# Fitting a minibinder to a nucleotidyltransferase domain

The starting design is a 70-residue helical minibinder that rests its first and third helices against a polymerase beta nucleotidyltransferase domain-containing protein from Caldisericota. Every structure and binding effect here is computed, not measured.

Target: MYKIVKDKIQRQKEYIEKAKVYIINLSKRIDIIEAFVIGSVSRGDFNDASDIDVVIIAKKLPKHPIERMKLLYENIPPLIEPKAYTEEEFQRLLKKQNPIAEETVKIGIKIYPTF

Starting binder: SKEMDEFRKDAVDFLHELKGVPKEQLRPALEKVIANLRKVRGEFDSEDDFYAEIMEVFFKRAKRIKAANQ

This is the structural model for those sequences.
């Protein structure tokens, strides 16, 4: 295995761990059902400037978009970009073939609940 | 409207605090986002969905502005 491939796999694991730390802390404040890493980190085509895109499905969230963002961005680690939905919102997005919802189902790396 | 004016202030304040982008750059970007999404206002099922989309698109634009300032 080439060193470049090994280094990339290790970097991906580090980004996944950063996302898990964020989710563990968030789970103390809201009821998270599932969480996933998506985007370039999940595909493996990220670089040092890439965000760590995290999709959160939760039981209850503020309806007001700025209040929801304030909740998600409280004490947020660097590079994490969270998107949160209730189950109902996420199911609606799936029915409409929303790109983020479809990506989550197809290539999302589940990071919550943990095993 | 008063609700939209409150949203403008809150959204600009939030992204300024979060990303450090000057408010004078954020305000015109937000107005462009609002104007563009008003053209397709009828595609949203509710006022909440409309504001949520404005905030999502504005957030992406603010991210690009921050990158350009560096």
């Amino acid at each position: 295995m080439y060193k470049i491939v090994k280094d990339k796999i290790q970097r991906q694991k580090e980004y996944i761990e950063k996302a898990k730390v964020y989710i563990i802390n968030l789970s103390k404040r809201i009821d998270i059902i599932e969480a996933f890493v998506i985007g370039s980190v999940s595909r493996g085509d990220f670089n040092d400037a890439s965000d760590i895109d995290v999709v959160i499905i939760a039981k209850k969230l503020p309806k007001h978009p700025i209040e929801r963002m304030k909740l998600l961005y409280e004490n947020i680690p660097p590079l994490i970009e969270p998107k949160a939905y209730t189950e109902e919102e996420f199911q609606r997005l799936l029915k409409k073939q929303n790109p983020i919802a479809e990506e989550t189902v197809k290539i999302g790396i589940k990071i919550y609940p943990t095993f | 409207s008063k609700e939209m004016d409150e949203f403008r202030k809150d959204a600009v304040d939030f992204l300024h605090e979060l990303k450090g982008v000057p408010k004078e750059q954020l305000r015109p970007a937000l107005e462009k986002v609002i104007a563009n999404l008003r053209k397709v206002r009828g595609e949203f099922d509710s006022e909440d969905d409309f504001y949520a989309e404005i905030m999502e698109v504005f957030f992406k634009r603010a991210k690009r502005i921050k990158a350009a300032n560096q």

Binder Phe7, Phe14, Leu18, Met55 and Phe59 cover a largely nonpolar patch formed by target Pro65, Ile66, Met69, Lys70 and Tyr73. Binder Asp45, Asp48, Asp49 and Lys63 add salt bridges. Each round mutates the incumbent, the best binder so far.

## The helical faces

Q: Can Glu56Asp, Phe59Asn and Arg64Ala, in helix 3, be regarded as beneficial for engaging the target?

A: Yes, the predicted benefit is large, and this becomes the incumbent. Phe59 only packed against target Met69 and Tyr73; Asn59 keeps Met69 and hydrogen-bonds to target Tyr73 and Glu81. Asp56 gains a salt bridge to target Lys83, while position 64 makes no steady contact. The new polar pairings probably share the credit.

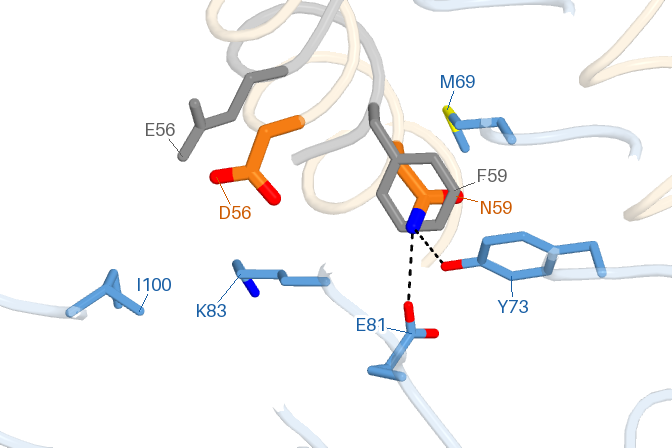
Phe59Asn and Glu56Asp near target Met69, Tyr73, Glu81 and Lys83, with old side chains gray, new ones orange and target residues blue. The close-ups each come from a single predicted structure, whose polar contacts are dashed; the text follows the consensus of the predictions, so the two can differ.

Q: Are Leu15Phe in helix 1 and Phe58Met in helix 3 likely to make the binder stickier?

A: Yes, it is predicted to be stickier, and both carry forward. Leu15 grazed target Met69, whereas the larger Phe15 packs against it, plausibly outweighing binder Phe14's lost contact with target Ile66. Position 58 stays off the interface.

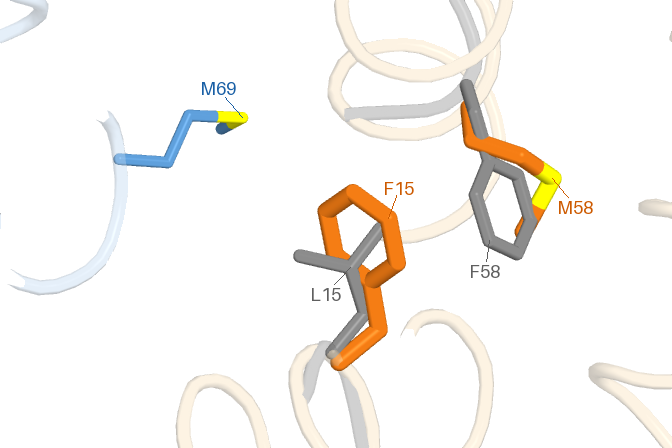
Leu15Phe and Phe58Met, with target Met69.

Q: Do Phe7Ala, Asp48Met and Lys63Glu sacrifice binding strength?

A: Yes, predicted strength falls sharply, and the incumbent stays. No reliable pose emerges. Alanine removes the ring that covered target Ile66, and Glu63 would face its former salt-bridge partner, target Asp51, with like charge. Either could outweigh the change at 48, beside target Lys63.

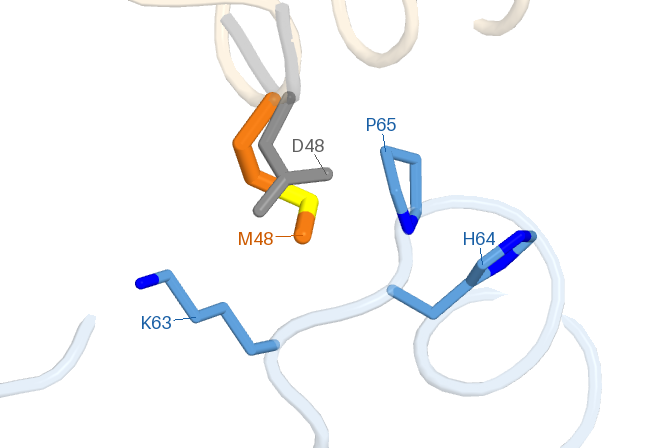
Asp48Met overlaid on the incumbent's pose, near target Lys63, His64 and Pro65.

Q: Do Phe7Trp, Ala11Pro and Lys19Ile, in helix 1, weaken the interaction?

A: Yes, the predicted weakening is severe, with no dependable pose. Phe7 and, marginally, Ala11 touched target Ile66, while Lys19 brushed target Glu81. A helix-breaking proline is the natural suspect, though untested alone.

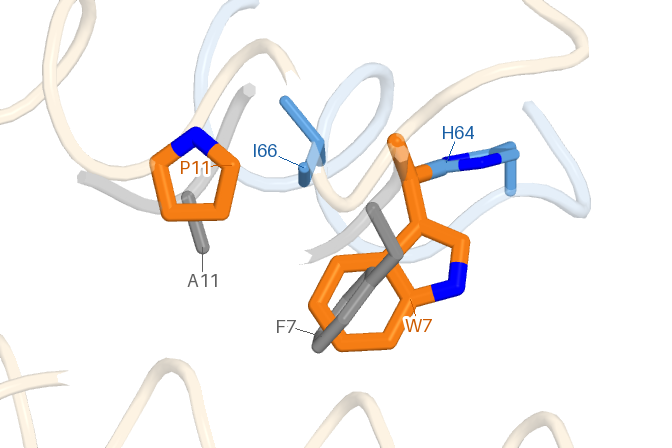
Phe7Trp and Ala11Pro near target His64 and Ile66.

Q: Can Phe14Glu, Ala52Val and Lys63Tyr be considered beneficial?

A: No, they are predicted to be highly detrimental, leaving the placement uncertain. Glutamate puts charge where Phe14 covered target Met69, Lys70 and Tyr73. Valine may crowd target Pro65, and tyrosine cannot form the salt bridge to target Asp51.

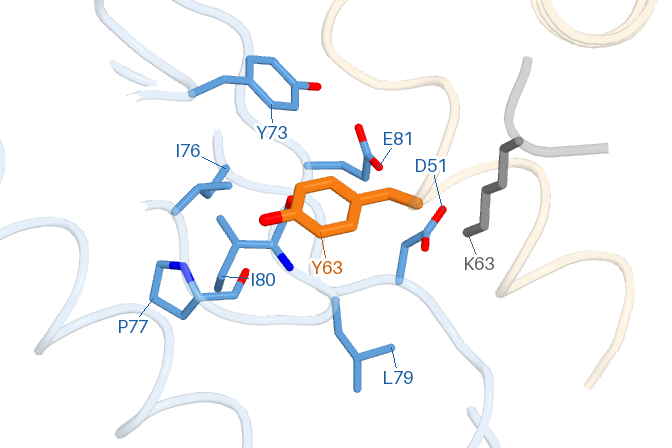
Lys63Tyr overlaid on the incumbent's pose, near target Asp51, Tyr73 and Glu81.

## Around target Pro65 and Met69

Q: Are Val40Ile and Glu43Gln in helix 2, with Asp48Leu in helix 3, likely to make the binder stickier?

A: Yes, the model favors them, making this the incumbent. Asp48 had come to simply rest against target Lys63; Leu48 packs against both it and target His64, and binder Tyr51 now meets target Pro65. Better nonpolar packing is a plausible cause, although the helix 2 mutations, which make no steady contact, could act indirectly.

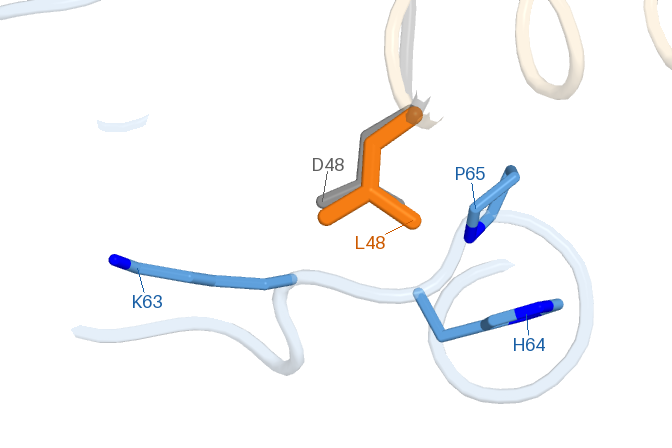
Asp48Leu near target Lys63, His64 and Pro65.

Q: Do Leu48Val and Asn59Gln sacrifice binding strength?

A: Yes, the computed sacrifice is large. The shorter Val48 trades target Lys63 and His64 for Pro65. The longer Gln59 keeps target Met69 and Glu81 but loses the hydrogen bond to Tyr73. Binder Asp49 and Tyr51 also release target Arg92 and Pro65, respectively. Side-chain length appears to matter even when chemistry is conserved.

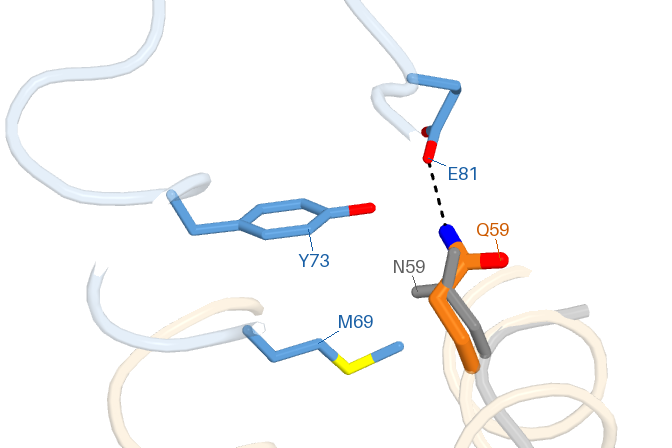
Asn59Gln near target Met69, Tyr73 and Glu81.

Q: Do Asp10Leu, Tyr51Gln and Ala52Ser weaken the interaction?

A: Yes, greatly in the prediction, which finds no convincing pose. Asp10 only skimmed target Ile66, but Tyr51 and Ala52 both packed against target Pro65, whose nonpolar ring probably suits polar replacements poorly.

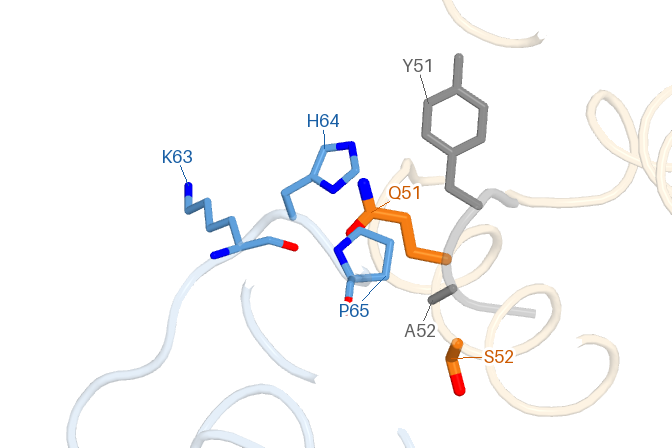
Tyr51Gln and Ala52Ser overlaid on the incumbent's pose, near target Lys63, His64 and Pro65.

Q: Can Ala11Asp and Ala52Arg be regarded as beneficial?

A: No, the predicted harm is large, and the binder's position is unresolved. The alanines lay beside target Ile66 and Pro65, respectively. Larger, charged groups may be hard to accommodate against that nonpolar surface.

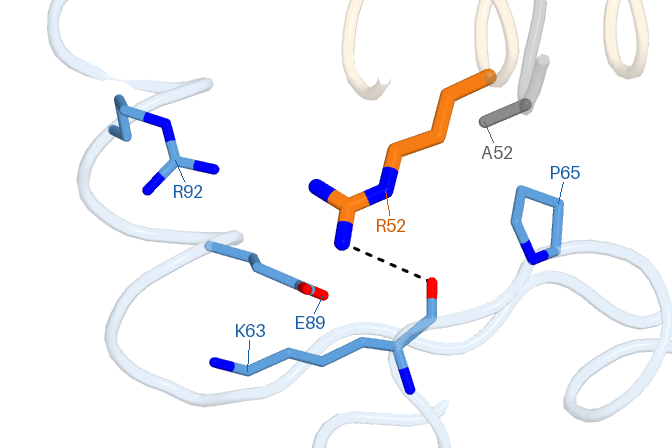
Ala52Arg near target Lys63, Pro65, Glu89 and Arg92.

Q: Are Phe14Trp, Asp45Glu and Tyr51Trp likely to make the binder stickier?

A: No, predicted binding is essentially unchanged, so the incumbent stays. Trp14 retains target Met69, Lys70 and Tyr73, and Glu45, in the loop, keeps the salt bridge to target Lys96. Trp51 adds target His64 to Pro65, with no evident net reward.

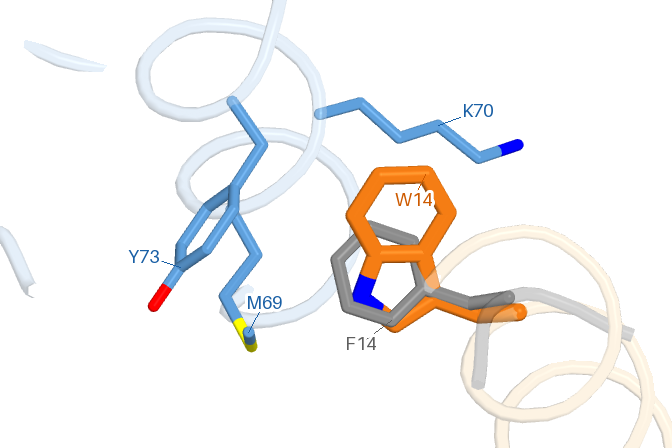
Phe14Trp near target Met69, Lys70 and Tyr73.

## Around target Tyr73 and Ile66

Q: Do Phe15Met, Leu18Phe and Lys19Leu, in helix 1, sacrifice binding strength?

A: Yes, a great deal of predicted strength is lost. Phe18 still meets target Tyr73, but Met15 leaves target Met69 and Leu19 has no steady partner. Binder Lys63 switches from target Asp51 to Glu81, and binder Asp49 loses target Arg92. The missing ring at 15 may contribute.

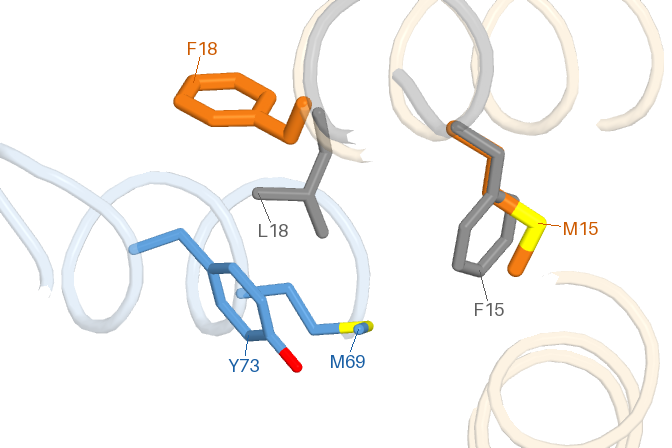
Leu18Phe and Phe15Met near target Met69 and Tyr73.

Q: Do Ala11Gly, Phe14Tyr and Asn59His weaken the interaction?

A: Yes, the modelled weakening is severe, with no trustworthy pose. Glycine may loosen helix 1 beside target Ile66, Tyr14 brings a hydroxyl to the nonpolar patch, and His59 may not reproduce asparagine's hydrogen bonds. These effects cannot be separated.

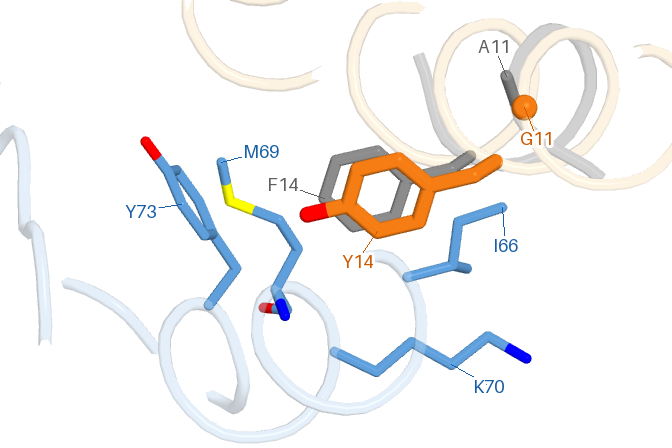
Phe14Tyr and Ala11Gly near target Ile66, Met69, Lys70 and Tyr73.

Q: Can Phe14Val and Asp49Gln be considered beneficial?

A: No, they are predicted to be detrimental. The smaller Val14 keeps only target Lys70, and neutral Gln49 gives up the salt bridge to target Arg92. Binder Met55 and Asn59 lose target Met69, and Asn59 its bond to target Tyr73. New contacts from binder Leu18 and Lys19 apparently cannot compensate.

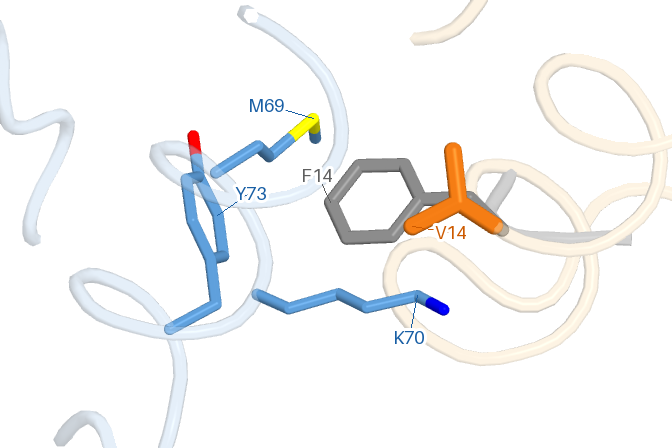
Phe14Val near target Met69, Lys70 and Tyr73.

Q: Are Asp10Met, Asp49Trp and Asn59Tyr likely to make the binder stickier?

A: No, it is predicted to be far less sticky, with no settled pose. Position 10 was peripheral, but Trp49 removes the charge paired with target Arg92, and Tyr59 may overfill asparagine's place between target Tyr73 and Glu81.

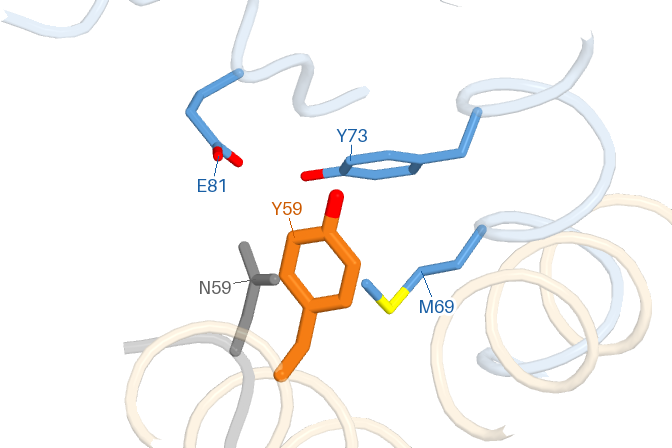
Asn59Tyr overlaid on the incumbent's pose, near target Met69, Tyr73 and Glu81.

Q: Do Phe7Trp, Leu18Gly and Asp45Glu sacrifice binding strength?

A: Yes, heavily, according to the model. Trp7 keeps target Ile66 and Glu45 keeps target Lys96, but Gly18 has no side chain to offer target Tyr73. Binder Phe15 and Leu48 also lose target Met69 and Lys63, respectively. Glycine seems the likeliest cause.

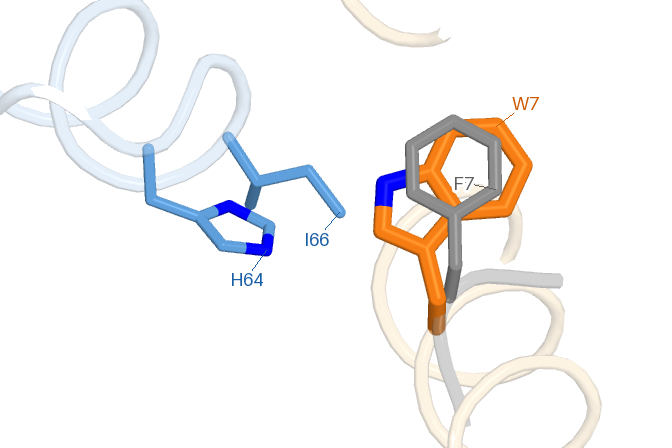
Phe7Trp near target His64 and Ile66.

Q: Do Asp45Val, Ala52Pro and Met55Phe weaken the interaction?

A: Yes, predicted binding is much weaker. The pose shifts, perhaps because proline distorts helix 3. Pro52 meets target Tyr85 instead of Pro65, which Phe55 now reaches alongside target Ile66 and Met69. Val45 loses the salt bridge to target Lys96, and binder Leu48 leaves target Lys63 and His64.

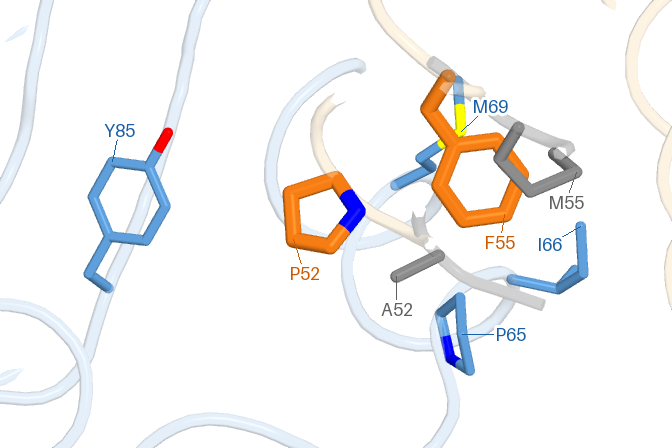
Met55Phe and Ala52Pro near target Pro65, Ile66, Met69 and Tyr85.

## What the target wants

The best design carries Leu15Phe, Val40Ile, Glu43Gln, Asp48Leu, Glu56Asp, Phe58Met, Phe59Asn and Arg64Ala. It is predicted to bind far better than the start, with a confidently modelled interface.

Final binder: SKEMDEFRKDAVDFFHELKGVPKEQLRPALEKVIANLRKIRGQFDSELDFYAEIMDVMNKRAKAIKAANQ

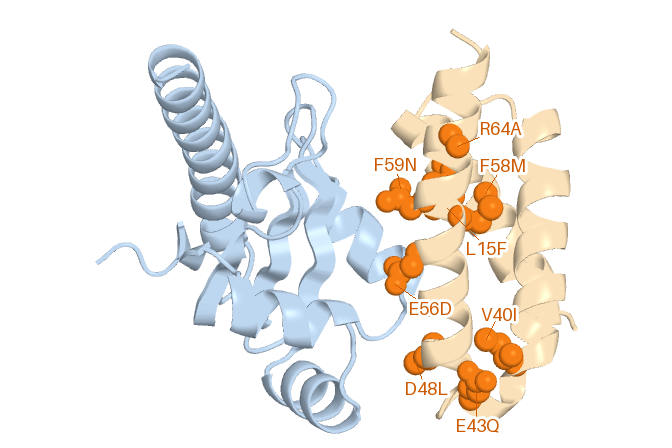
The final complex, with the target pale blue, the binder pale orange and side chains differing from the start as orange spheres.

The predictions favor a nonpolar center: aromatics at binder positions 7, 14 and 15, with Leu18 and Met55, covering target Ile66, Met69, Lys70 and Tyr73. Binder Leu48, an aromatic at 51 and a small Ala52 suit the target's Lys63–Pro65 stretch.

Around this, they favor matched polar groups: binder Asn59 for target Tyr73 and Glu81, acids at 45, 49 and 56 for target Lys96, Arg92 and Lys83, respectively, and binder Lys63 for target Asp51.

They disfavor proline or glycine in the contacting helices, small or charged residues at 14, replacing Ala11 or Ala52, enlarging Asn59, and removing the paired charges. Because mutations always came in groups, each preference remains an inference.